Target, the N-terminal region of a Pseudomonas pilus formation protein: MKFHAWFLLLIIPAMSAHAEGRNIVVPHDPTGQHALVEKTGAPTNRIVVTRRESLLGVIYSKRVYNCANHTVNLVGTGSTLEIMESAQAVSGMGPVIRDSTAEYIQTEACS

Starting binder, a nanobody: QLQLQESGPGLVKPSETLSLTCTVSGGSISKYGSYWSWIRQPPGKGLEWIGHISYTGSTTYNPSLKNRVTISVDTSKNQFSLKLSSVTAADTAVYYCARIHVLEDPTVSRGQGTLVTVSS

At the site, target Leu55 and Leu56 sit in a loop against the nanobody's framework. Strands bearing target Arg52, Ile59, Leu74 and Thr77 meet the binder's CDR loops, and CDR3 also reaches a loop at target His28 and Asp29. Numbering is sequential along each chain and follows no antibody scheme. All structures and binding changes here are computed predictions, not observations. Each trial alters the baseline, the best design so far.

Trial 1. Which direction does predicted affinity move with I100V and V108L?

Result: Downward. In the baseline, CDR3 residues Ile100 and Val108 both rest on target Leu56, and Ile100 also meets target Arg52 and Ile59. Shortening one while lengthening the other may spoil that fit, but the variant cannot be placed reliably.

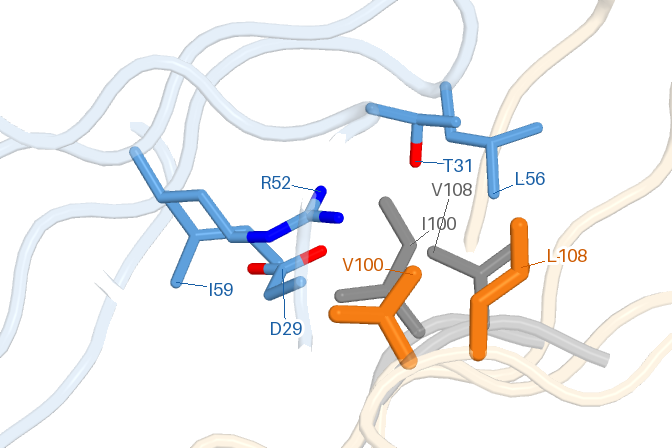
I100V and V108L, with old side chains gray, new ones orange, and target residues, including Arg52, Leu56 and Ile59, blue. Dashes in these pictures mark polar contacts in a single prediction; a bond that most other predictions lack is treated as absent in the text.

Trial 2. Does the S37R, Y55R, I100V variant retain less predicted affinity than the baseline?

Result: Yes, it retains less. Binder Ser37 grazes target Leu56, and binder Tyr55 lies against target Thr77. Long, charged arginines may suit neither spot, while valine again trims binder position 100. No dependable pose emerges.

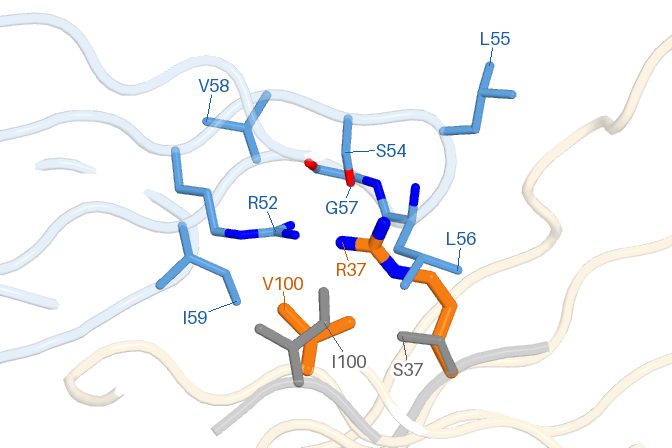
I100V and S37R overlaid on the baseline pose, near target Leu56 and Ile59.

Trial 3. What do Y35L and A98V do to the modelled interaction?

Result: They loosen it. Tyr35 in CDR1 packs against target Ile59 and hydrogen-bonds to target Thr77 and the Gly78 backbone, bonds a leucine side chain cannot make. Binder Val98 might also crowd target Leu56, though the variant's placement is uncertain.

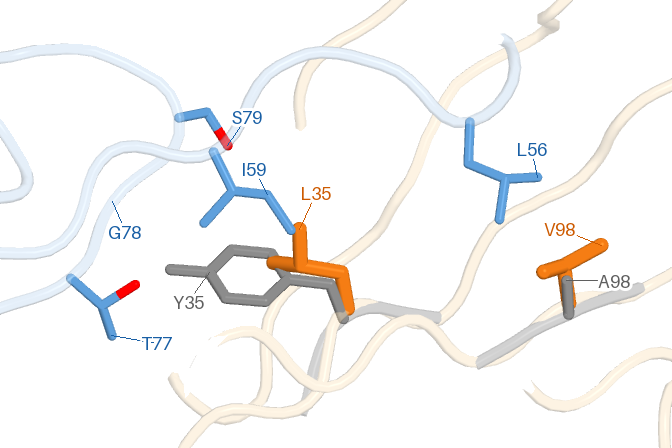
Y35L and A98V overlaid on the baseline pose, near target Leu56 and Thr77.

Trial 4. Are T107Y and V108P predicted to let the binder engage the target more strongly?

Result: No, less strongly. Binder Thr107 fits against target Asp29 and Arg52, where a tyrosine ring may be too bulky. Without a trustworthy structure, the part played by the neighbouring proline is unclear.

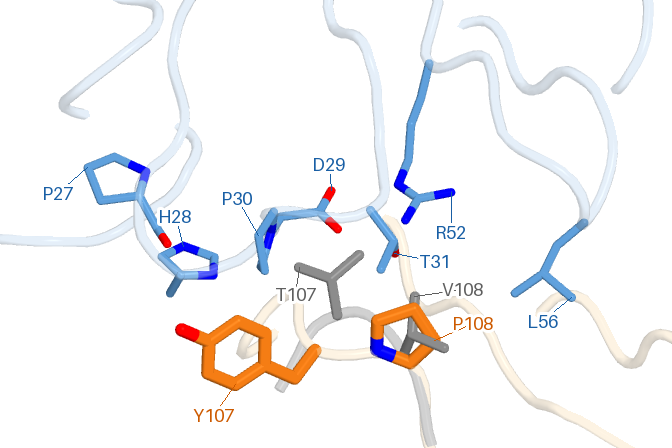
T107Y and V108P overlaid on the baseline pose, near target Asp29 and Arg52.

Trial 5. Do Y55K and V108N make this a weaker binder in the prediction?

Result: Yes, weaker. The original side chains cover target Thr77 and Leu56, respectively. Charged lysine and polar asparagine are probably poorer packing partners, although their contacts remain unresolved.

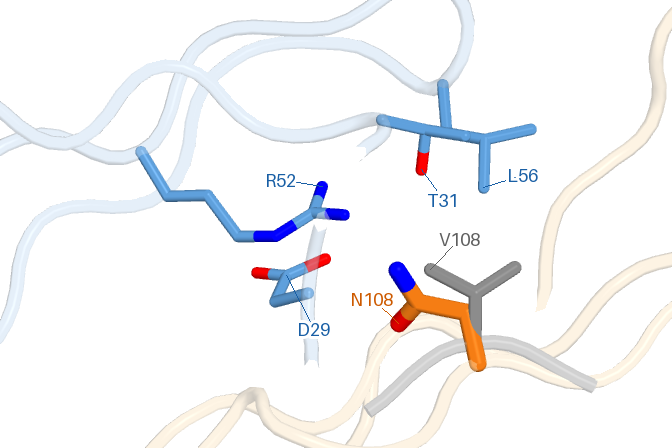
V108N overlaid on the baseline pose, near target Arg52 and Leu56.

Trial 6. Which way does computed affinity move with V102I, L103N and T107S?

Result: Downward. In CDR3, the Val102 backbone bonds to target Arg63, and Leu103 leans on target Leu74. Asparagine may forfeit that hydrophobic contact, and serine offers target Asp29 and Arg52 less surface than threonine. The pose is too uncertain to check either idea.

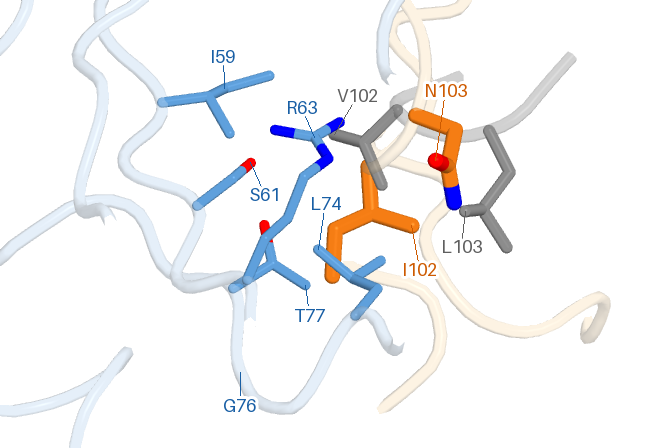
L103N and V102I overlaid on the baseline pose, near target Arg63 and Leu74.

Trial 7. Does the Y32W, D105N, T107W variant retain less predicted affinity than the baseline?

Result: Yes, it retains less. Binder Tyr32 lies on target Leu74 and Val90, and binder Asp105 hydrogen-bonds to target His28. The large tryptophans or the lost charge could be responsible; no reliable arrangement is found.

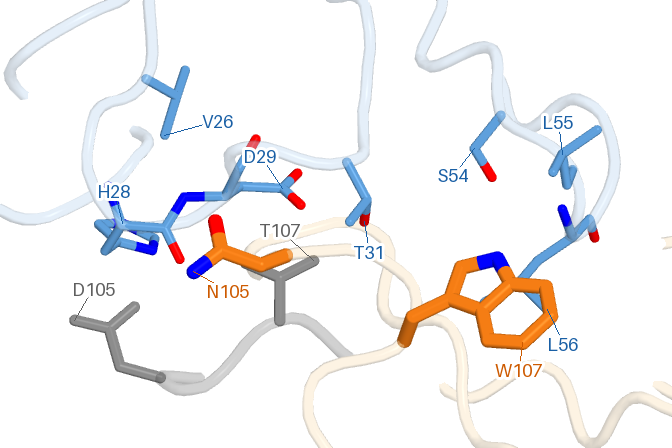
D105N and T107W overlaid on the baseline pose, near target His28 and Asp29.

Trial 8. What do H52V, T60G and T107Q do to the predicted interaction?

Result: They loosen it. His52 and Thr60 in CDR2 both hydrogen-bond to target Ser79, and their replacements have no polar side chain to do so. Binder Gln107 may contribute too, and the variant's geometry is in doubt.

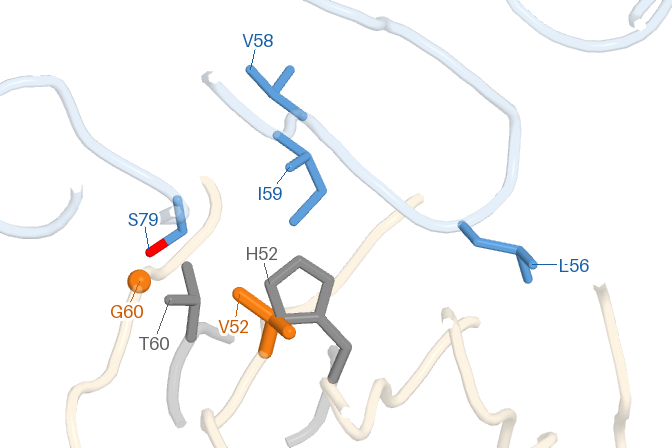
H52V and T60G near target Ile59 and Ser79.

Trial 9. Are T60S, I100L and V108P expected to let the binder engage more strongly?

Result: No, about as strongly, so the starting design remains the baseline. Binder Leu100 keeps target Arg52 and Ile59, and binder Pro108 still covers target Leu56. Hydrogen bonds to target Ser79 and His28 disappear, perhaps offset by binder Pro106 settling against target His28 and Asp29.

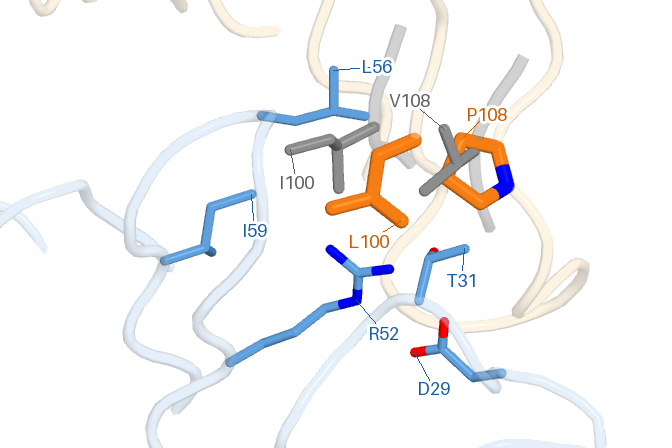
I100L and V108P near target Arg52, Leu56 and Ile59.

Trial 10. Do G33R, Y35I and T107S weaken predicted binding?

Result: Yes, they weaken it. Isoleucine lacks the ring and hydroxyl of binder Tyr35, and arginine adds bulk where binder Gly33 only brushes target Thr77. The variant has no settled pose, but together with trial 3 it suggests that the tyrosine matters.

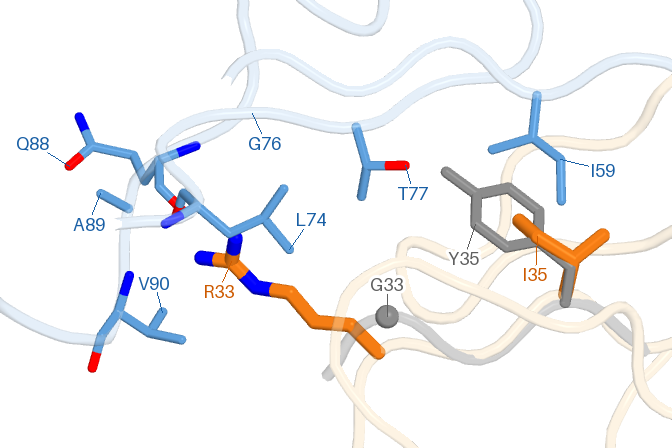
Y35I and G33R overlaid on the baseline pose, near target Ile59 and Thr77.

Trial 11. Which direction does predicted affinity move with Y32H, I100F and L103M?

Result: Upward, and all three swaps enter the baseline. Binder Phe100 leaves target Leu56 but keeps Arg52 and Ile59, plausible partners for an aromatic ring. Flexible binder Met103 spans target Leu74 and Val90, which binder position 32, now histidine, no longer holds. The new packing may outweigh lost hydrogen bonds to target Arg63 and His28, but no single swap can be credited.

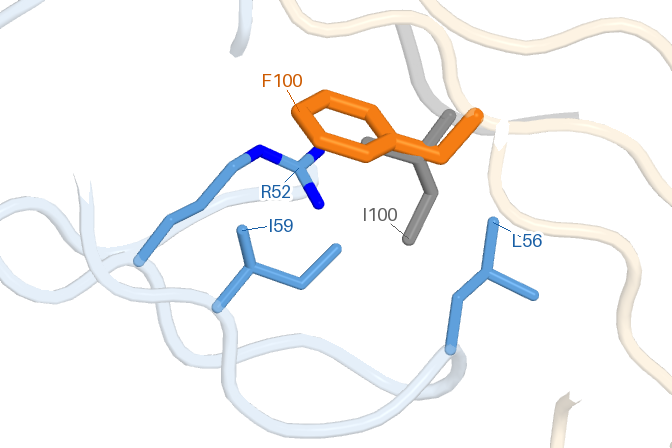
I100F near target Arg52, Leu56 and Ile59.

Trial 12. Does the E104Y, P106N, V108P variant retain less computed affinity than the baseline?

Result: Yes, far less. Binder Glu104 and Pro106 have no lasting target contact, and the variant cannot be positioned with confidence, so contacts do not explain the drop. A change in the shape of CDR3 is one possibility.

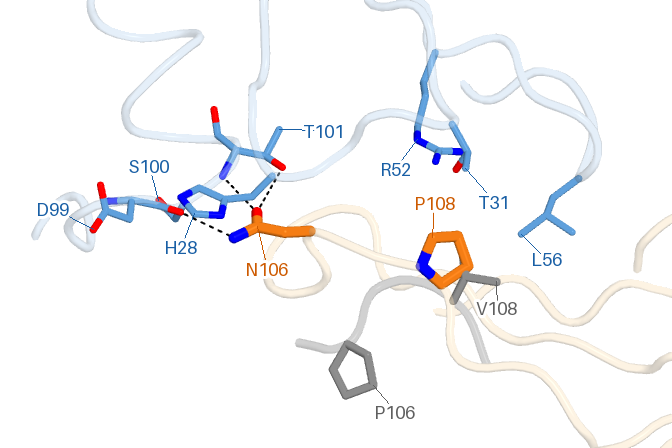
V108P and P106N near target His28 and Leu56.

Trial 13. What do H32Y, P106N and V108P do to the modelled interaction?

Result: They tighten it, and all are carried forward. Restored binder Tyr32 meets target Val90 and bonds to the target Gln88 backbone. Binder Pro108 stays on target Leu56, while binder Asn106 skims target His28 and binder Asp105 regains its bond there. Trial 12 shares two of these swaps, so its drop probably reflects binder Tyr104, the absence of Tyr32, or both.

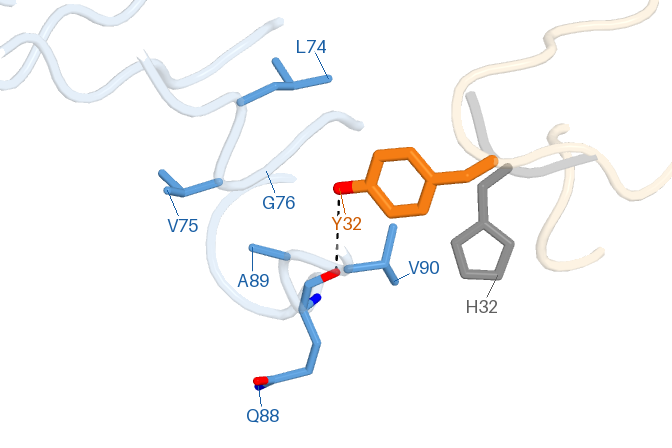
H32Y near target Leu74, Gln88 and Val90.

Trial 14. Are Y55F and D105L predicted to let the binder engage more strongly?

Result: Yes, more strongly, and both join the baseline. Binder Phe55 still lies on target Thr77, suggesting that the hydroxyl is dispensable. Binder Leu105 stays against target His28 but gives up hydrogen bonds to it and to target Thr101. These contacts leave the gain unexplained.

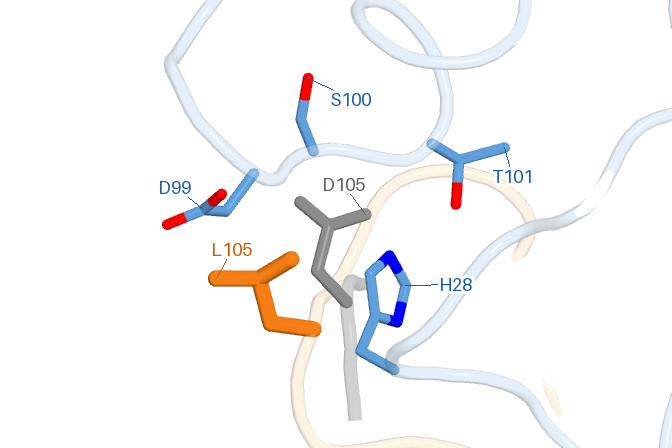
D105L near target His28, Ser100 and Thr101.

Trial 15. Do F100L, V102L and T107G make this a weaker binder in the prediction?

Result: Yes, far weaker. Binder Leu100 keeps target Arg52 but loses Ile59, and binder Leu105 parts from target His28. Binder Leu102 adds packing against target Leu74 and Thr77, and binder Gly107 bonds to His28 backbone to backbone, but these additions apparently cannot compensate.

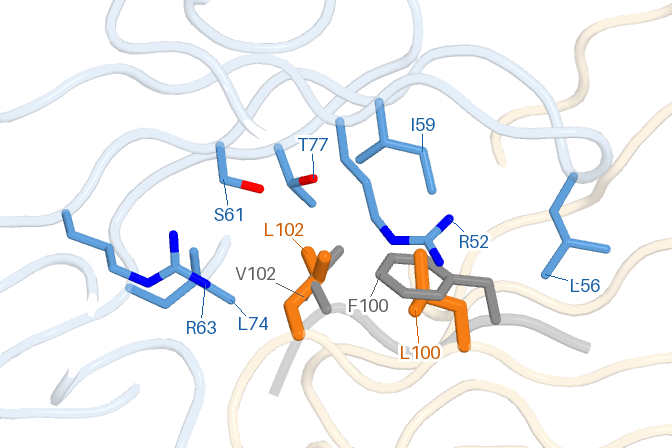
V102L and F100L near target Arg52, Ile59 and Leu74.

Trial 16. Which way does predicted affinity move with F100L, V102L and L105D?

Result: Sharply downward. Binder Leu100 again misses target Ile59, which binder Leu102 now touches, and binder Asp105 only grazes target His28. The leucine pair shared with trial 15 is the likely cause. Leu100 does reach Ile59 in trial 9, alongside Val102, so its effect may depend on its neighbours.

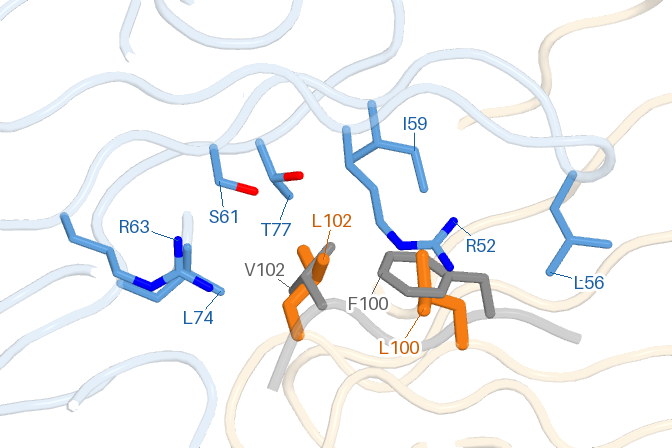
V102L and F100L near target Ile59, Leu74 and Thr77.

Trial 17. Does the F55V, F100W, L105V variant retain less predicted affinity than the baseline?

Result: Yes, much less. Binder Val55 falls short of target Thr77, whereas binder Trp100 keeps target Arg52 and Ile59, and binder Val105 touches target His28, Asp99 and Ser100. The missing CDR2 ring or strain from the larger tryptophan could be to blame.

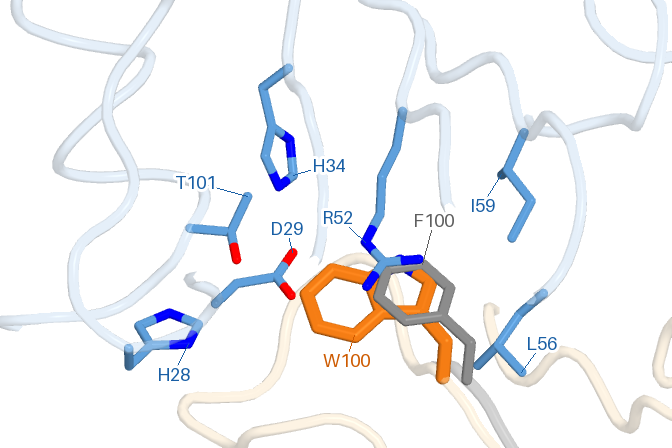
F100W near target Arg52, Leu56 and Ile59.

Trial 18. What do L105D and T107G do to the computed interaction?

Result: They tighten it, and both are kept. Binder Asp105 hydrogen-bonds to target His28 through its own backbone, bonds to target Thr101 and rests against target Ser100. Binder Gly107, like the threonine before it, hardly meets the target. Glycine may free the loop to seat the aspartate, although neither swap rescues the leucine pair in trials 15 and 16.

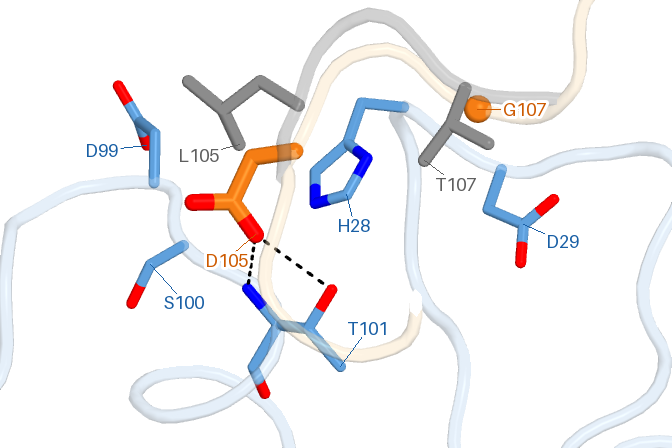
L105D and T107G near target His28, Ser100 and Thr101.

The best design overall comes from trial 18: QLQLQESGPGLVKPSETLSLTCTVSGGSISKYGSYWSWIRQPPGKGLEWIGHISFTGSTTYNPSLKNRVTISVDTSKNQFSLKLSSVTAADTAVYYCARFHVMEDNGPSRGQGTLVTVSS

It differs from the start by Y55F, I100F, L103M, P106N, T107G and V108P. It is predicted to bind far better, with a confidently modelled interface.

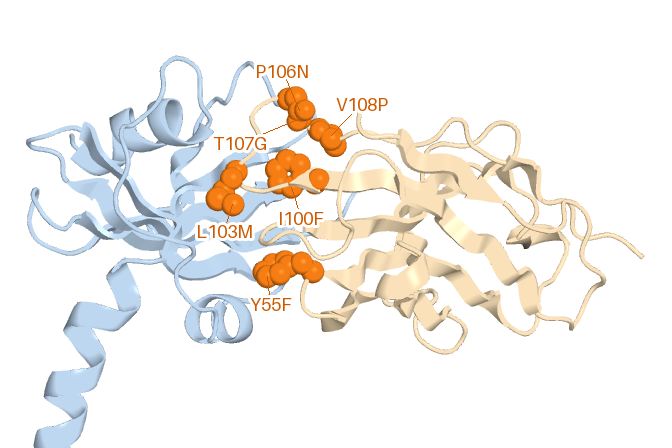
The final complex, with the target pale blue, the binder pale orange and side chains that differ from the start as orange spheres.

Because the swaps come in groups, preferences at single positions are inferences. The predictions favor a hydrophobic cradle for target Leu55 and Leu56, built from binder Ile39, Leu47, Trp49, Ala98 and proline or valine at 108. Across the strands, they favor binder Phe100 on target Arg52 and Ile59, binder Met103 on target Leu74, and a ring at binder position 55 on target Thr77.

They also favor polar anchors around this packing: binder Tyr32 for target Gln88, binder Tyr35 for target Thr77 and Gly78, binder His52 for target Ser79, and the binder's Val102 backbone for target Arg63. At target His28 and Thr101, binder Asp105 fares best when paired with Gly107.

On the binder, the predictions disfavor combinations that remove the ring at 35 or 55, put valine or tryptophan at 100, pair leucines at 100 and 102, place asparagine at 103 or 108, or add bulk at 107.